# Reshaping a minibinder against a viral single-stranded DNA binding protein

The starting design is a helical minibinder of 67 residues, set against a single-stranded DNA binding protein from an unclassified Caudoviricetes virus. All structures here are models, so read every effect on binding as computed rather than measured.

Target sequence, possibly one domain of the protein: MPKLPKERAENAANQESGDFKPLKPGRYVMRLAELEEGVTGEKSKNPGTDKWVWKLTVDKDYHPELRKGRWQTAFQEHVPLTENMDWKMKQLFEGFGYTTDSDTDEILEDPEARIVGYVKTGKDIVTGEPRSEVSRYVTFDPSKFTFSPEETDEDDNQ

Starting binder: QMTAQEIIKKYYEKMKKMKEENGGKEAKDELLSEFAKELYKAAGDEDDFYEFYSEFRSNFYYELENR

Folding the sequences together gives this model.
Amino acid sequence: MPKLPKERAENAANQESGDFKPLKPGRYVMRLAELEEGVTGEKSKNPGTDKWVWKLTVDKDYHPELRKGRWQTAFQEHVPLTENMDWKMKQLFEGFGYTTDSDTDEILEDPEARIVGYVKTGKDIVTGEPRSEVSRYVTFDPSKFTFSPEETDEDDNQ
Amino acid sequence: QMTAQEIIKKYYEKMKKMKEENGGKEAKDELLSEFAKELYKAAGDEDDFYEFYSEFRSNFYYELENR
């Protein structure tokens, strides 16, 4: 069961992010693509503390303009399990419509779970070029977005 | 050369002063960019960098945009 070493997998993902355009600032509906468990590194203020990495992606069914072109639609939030970050953990759980007492598998297994991220323009640390960052997360209110699903399984076009 | 934790502490102090002075958007973006550059040099590997950057950025936006 070989896997890429963590460094290699993250470097590969980061290599491709430099070719993607930053999103226009605004609100974006996102889904939870993956939750990764880890520990803080040796140089951390509290080494070996549990952390969660929330991997989010923009749901293009609410943002169909992103289906054309190469846009930065993937985001990560590294949240150590420390008191000073409890507010962030709460923001993410409640944004998805859950509480911090919930099992995160409930979010991952919920095909309707969505969160809204406020996206703004920052700078890429390596290149200095414009790059999207999420400044905060809020609860998804479907009434404020238009759902525009792409026709797929029943479409005879290729 | 400053350690990653010394850099983090330095920039939390800068963030506190910027909050007190009601710094503009450009000054806030510049502070975050300069933090990332210094941290990248000190972090040792990319996992440490993204961990530290993510935490700082989260608190940065919380403190300076939730006023």

The binder's third helix supplies most of the interface. Its early turns lie beside the target's Gly41 to Lys45 loop, its middle crosses target His78, Met85 and Glu133, and its far end reaches target Trp87 and Lys120. The second helix rests against target Ile125 and Val126, while Gln5 of the first helix touches the loop.

Each round applies one or two swaps to the baseline, meaning the best design so far.

## The central helix and the Lys43 loop

Round 1 puts glutamine in place of Glu55, midway along the binder's third helix, and computed binding goes down sharply. The glutamate hydrogen bonds to target Asn84 and lies against target Met85. Glutamine has nearly the same shape without the charge, yet the variant cannot be placed reliably on the target. The old contacts do not explain so large a loss.

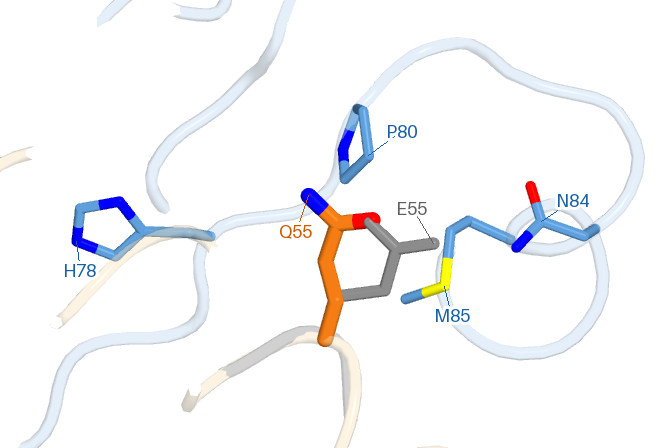
Glutamine (orange) in place of binder Glu55 (gray), with target His78, Pro80, Asn84 and Met85 in blue. Each close-up shows one of several predicted models, with close polar atoms joined by dashes; the text follows the consensus of the predictions, so the two can differ.

Round 2 tries tryptophan in place of Ala43 on the binder's second helix. Predicted affinity is lower. The alanine only grazes target Lys43, and the variant's position is uncertain, so there may be too little room for a bulky ring here.

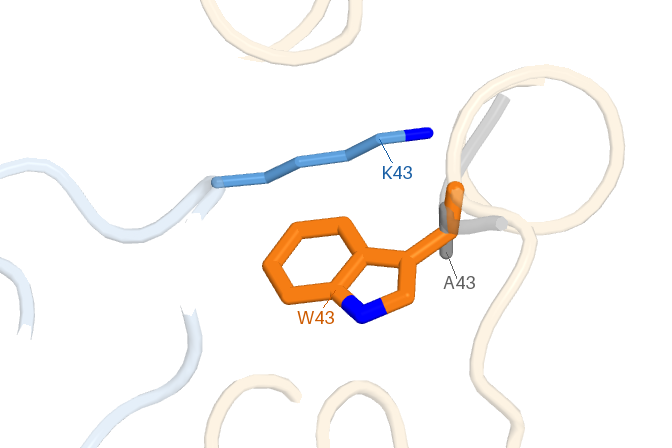
Tryptophan in place of binder Ala43, overlaid on the earlier pose beside target Lys43.

In round 3, arginine in place of binder Glu51 is strongly disfavored by the calculation. From the third helix, the glutamate leans on target Thr40, hydrogen bonds to the backbone of target Gly41 and forms a salt bridge with target Lys51. Arginine yields no dependable arrangement, plausibly because it brings a positive charge toward that lysine. The starting design remains the baseline.

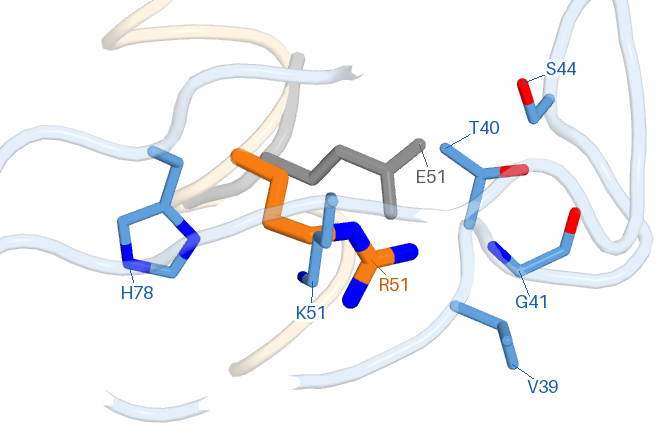
Arginine in place of binder Glu51, overlaid on the earlier pose near target Thr40, Gly41 and Lys51.

## Around target Trp87 and Met85

With histidine in place of binder Tyr62 in round 4, computed binding goes up. Both rings rest against target Trp87 from the far end of the third helix. The smaller ring may fit there more comfortably, though the unchanged contact does not reveal why. His62 joins the baseline.

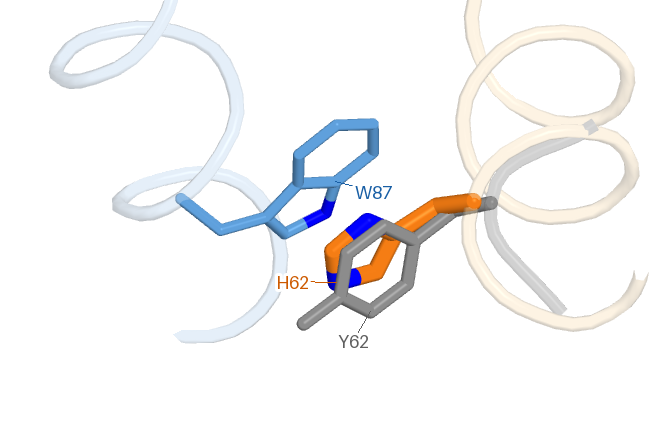
Histidine in place of binder Tyr62, next to target Trp87.

Round 5 sets isoleucine in place of binder Ser58, one turn back, and the result is far inferior by the score. The serine nestles against target Trp87 and Lys88 and hydrogen bonds to the lysine. Isoleucine removes the hydroxyl and adds branched bulk, either of which could explain why the model no longer settles on a clear complex.

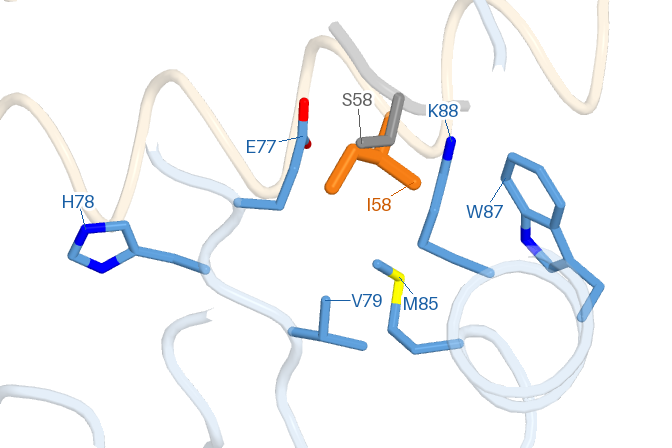
Isoleucine in place of binder Ser58, among target His78, Met85, Trp87 and Lys88.

Round 6 combines two binder swaps, tyrosine in place of Ser33 and isoleucine in place of Glu55, and predicted affinity is higher. On the second helix, the serine hardly reaches target Lys123, whereas the tyrosine lies against it. Isoleucine gives up the hydrogen bond to target Asn84 but touches target Pro80 as well as Met85, both natural partners for a hydrocarbon side chain. Elsewhere, binder Asp29 gains a salt bridge to target Lys120, although binder Lys25 also brings its positive charge near that lysine.

Neither swap is tested alone, so the credit cannot be divided. Both are carried forward.

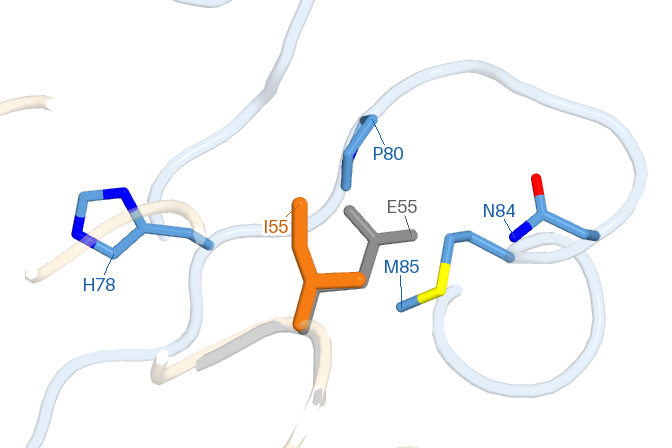
Isoleucine in place of binder Glu55, with target His78, Pro80, Asn84 and Met85.

## Charges facing the target's strands and loop

Glutamate in place of binder Arg57, in round 7, sends computed binding steeply down. The arginine forms salt bridges from the third helix to target Glu77 and Glu133. Its replacement still touches Glu133, but now acid faces acid. Trading attraction for repulsion is the likely cause.

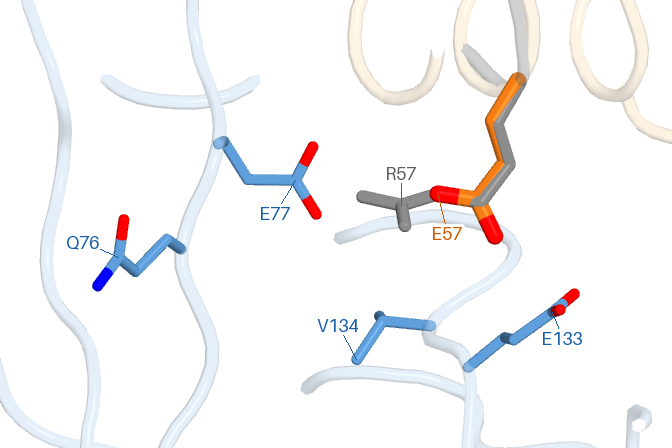
Glutamate in place of binder Arg57, near target Gln76, Glu77, Glu133 and Val134.

Round 8 brings lysine in place of binder Glu51, and predicted affinity is much lower. No trustworthy placement emerges to replace the glutamate's hold on target Thr40, Gly41 and Lys51. As with arginine, a positive side chain seems ill suited to a site that offers a lysine and a backbone hydrogen bond.

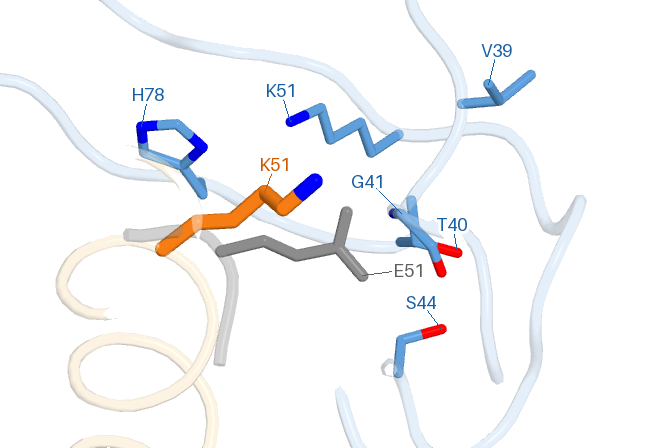
Lysine in place of binder Glu51, near target Thr40, Gly41 and Lys51.

In round 9, alanine in place of binder Asp48 is inferior by the score. The aspartate, early in the third helix, only brushes target Gly41, Glu42 and Lys43, and alanine makes no lasting contact. Farther along, binder Arg57 loses its salt bridge to target Glu133. A peripheral residue may therefore matter through its influence on how the whole helix sits.

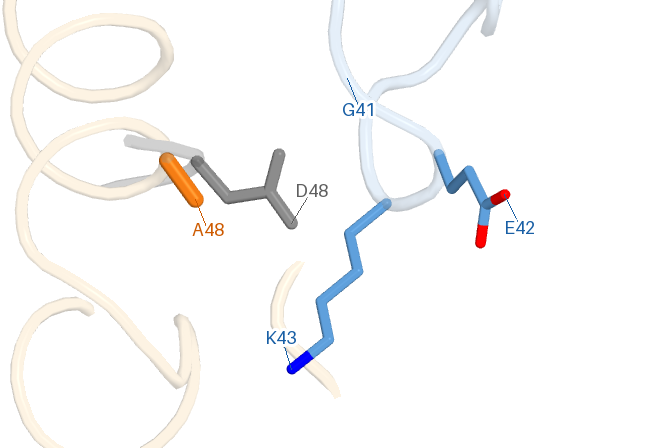
Alanine in place of binder Asp48, beside target Gly41, Glu42 and Lys43.

Round 10 puts tyrosine in place of both Asp48 and Glu51 of the binder, a pair that the calculation strongly disfavors. Tyr48 meets target Thr49, while Tyr51 leaves the glutamate's partners for target Gly48, Thr49, Asp50 and Pro80. The binder shifts, gaining contacts such as a hydrogen bond from its Arg57 to the backbone of target Val134, but its Gln5 and Ala43 lose their hydrogen bonds to target Lys43. The new contacts apparently fail to repay the lost grip on the loop, though neither swap can be blamed separately.

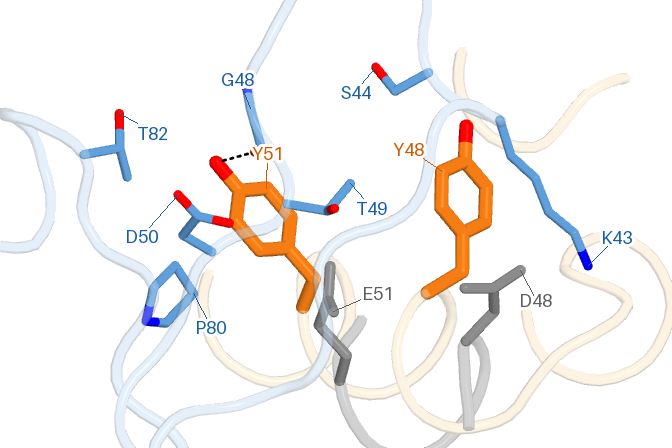
Tyrosines in place of binder Asp48 and Glu51, with target Lys43, Gly48, Thr49, Asp50 and Pro80.

## Along the binding face of the third helix

With aspartate in place of binder Asn59 in round 11, computed binding goes down a long way. The asparagine hydrogen bonds to target Trp87, whereas the similarly sized aspartate finds no stable partner. The binder moves, bringing its Asp45 against target Lys43 and Ser44 and its Asp47 against target Thr40, while its Gln5 lets go of the loop. This suggests that a neutral amide suits the spot better than a charge.

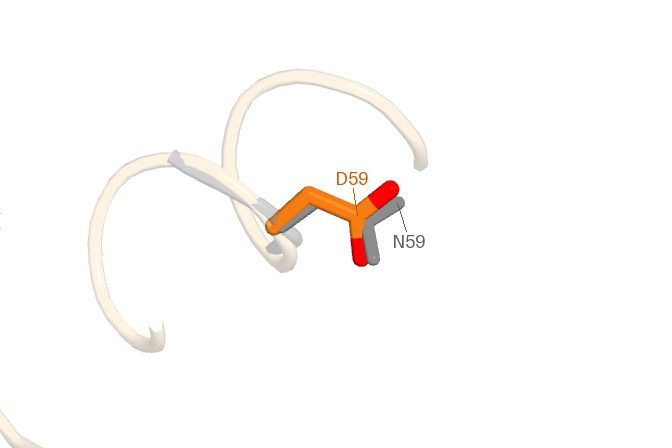
Aspartate in place of binder Asn59, with the old binder laid onto the new pose and no target residue near enough to draw.

Round 12 pairs tyrosine in place of binder Phe52 with asparagine in place of binder Tyr61. Predicted affinity is far lower. In the baseline, Phe52 lies against target Lys43 and Ser44, and Tyr61 covers target Lys120 and Ser135 while hydrogen bonding to target Glu133. The variant has no well-defined position, and the cause could be the added hydroxyl at 52, the lost ring at 61, or both.

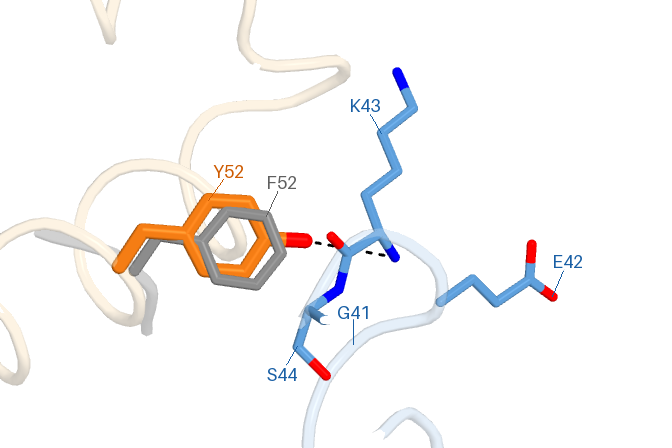
Tyrosine in place of binder Phe52, beside target Gly41, Glu42, Lys43 and Ser44.

Serine in place of binder Glu51, in round 13, is markedly inferior by the score. Serine can hydrogen bond to target Lys51, but the salt bridge and the contacts with target Thr40 and Gly41 disappear. Binder Asp45 and Asp48 gain contacts with the loop as binder Gln5 and Ala43 lose theirs. Taken with arginine, lysine and tyrosine, this result suggests that the site depends on glutamate's negative charge, and perhaps its reach.

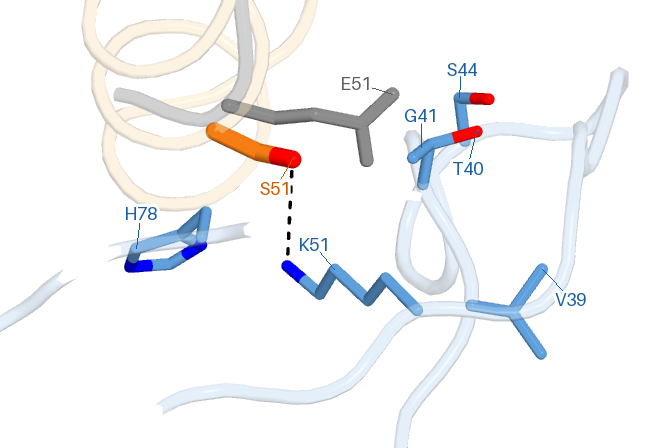
Serine in place of binder Glu51, near target Thr40, Gly41 and Lys51.

Round 14 tries tyrosine in place of binder Ile55, and computed binding goes down sharply. Isoleucine fits against target Pro80 and Met85, while the tyrosine variant cannot be positioned with any certainty. The ring may be too large. Size cannot be the whole story at this position, however, since glutamine also fares poorly against the similarly shaped glutamate.

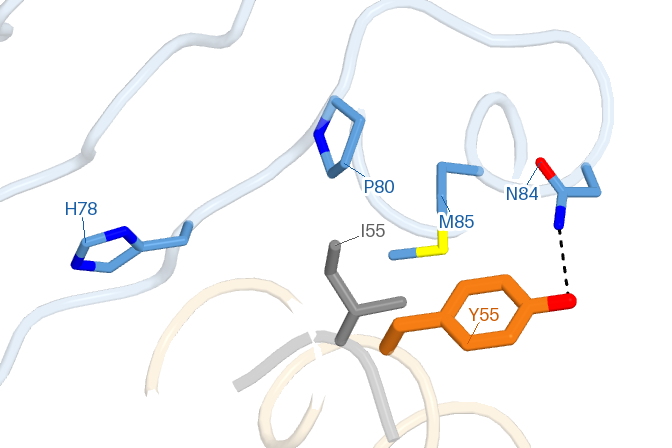
Tyrosine in place of binder Ile55, with target His78, Pro80, Asn84 and Met85.

In round 15, leucine in place of binder Phe52 is favored by the calculation. Leucine keeps the contact with target Lys43 and drops the one with target Ser44, while binder Asp48 now settles against Lys43. A smaller nonpolar side chain may let the helix and loop fit together more closely. Leu52 enters the baseline.

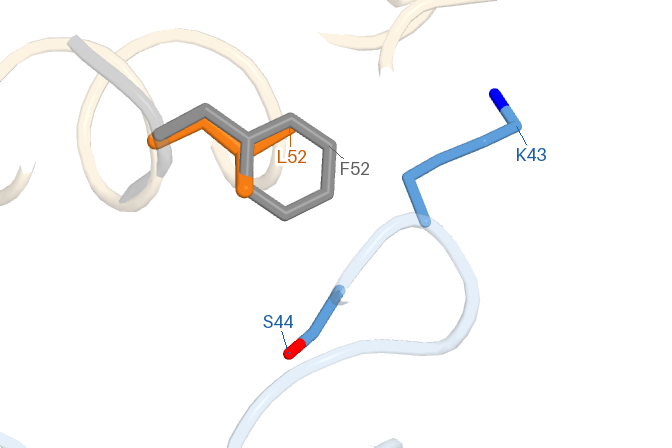
Leucine in place of binder Phe52, beside target Lys43 and Ser44.

Round 16 sets lysine in place of binder Tyr53, and predicted affinity is much lower. The tyrosine hydrogen bonds to target Glu133. Lysine could in principle pair with that acid, but no convincing complex results. Perhaps the rigid ring holds its hydroxyl in a position that a flexible chain cannot match.

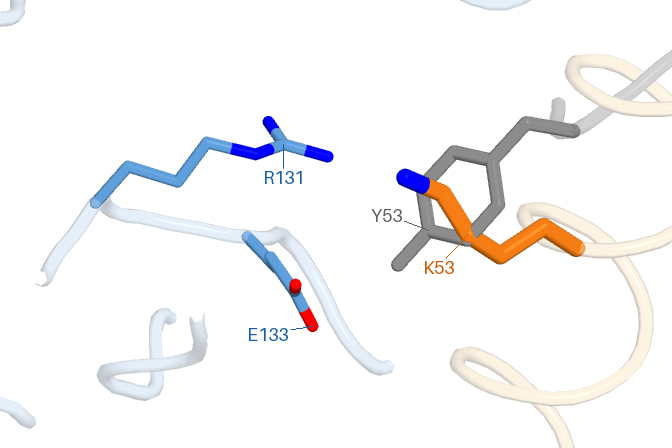
Lysine in place of binder Tyr53, near target Arg131 and Glu133.

## The whole interface

The best design comes from round 15 and carries Tyr33, Leu52, Ile55 and His62. Its predicted affinity is far higher than that of the starting design, and its interface is modeled with confidence.

Final binder: QMTAQEIIKKYYEKMKKMKEENGGKEAKDELLYEFAKELYKAAGDEDDFYELYSIFRSNFYHELENR

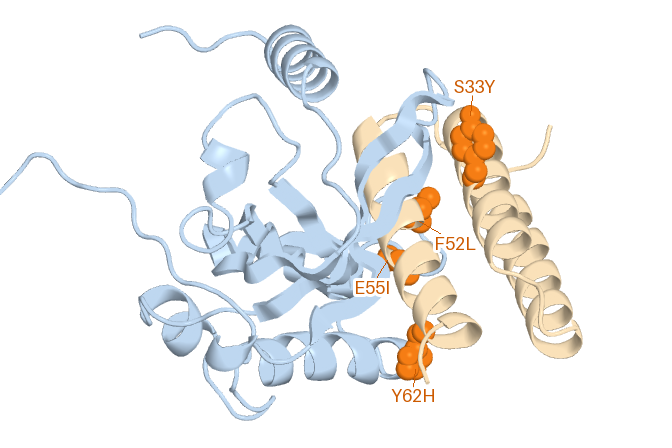
The final complex, with the target in pale blue, the binder in pale orange and the side chains that differ from the start as orange spheres.

The predictions favor a binder whose third helix matches the target's charges: glutamate at 51 for target Lys51 and the Gly41 backbone, and arginine at 57 for target Glu77 and Glu133. They also favor keeping several neutral hydrogen bonding side chains, with Tyr53 facing target Glu133, a small Ser58 beside target Lys88, and Asn59 at target Trp87. At the binder's edge, Asp48 is preferred to alanine. Binder Tyr61 stays well connected, although its contribution is never isolated.

Around these anchors, the calculation prefers moderately sized side chains: leucine at 52 against target Lys43, histidine at 62 against target Trp87, and isoleucine at 55 against target Pro80 and Met85, the last in company with tyrosine at 33 against target Lys123. By the same predictions, avoid reversing the charge at binder positions 51 or 57, removing it at 51, introducing lysine at 53, glutamine at 55 or aspartate at 59, and placing large rings at 43 or 55 or branched bulk at 58.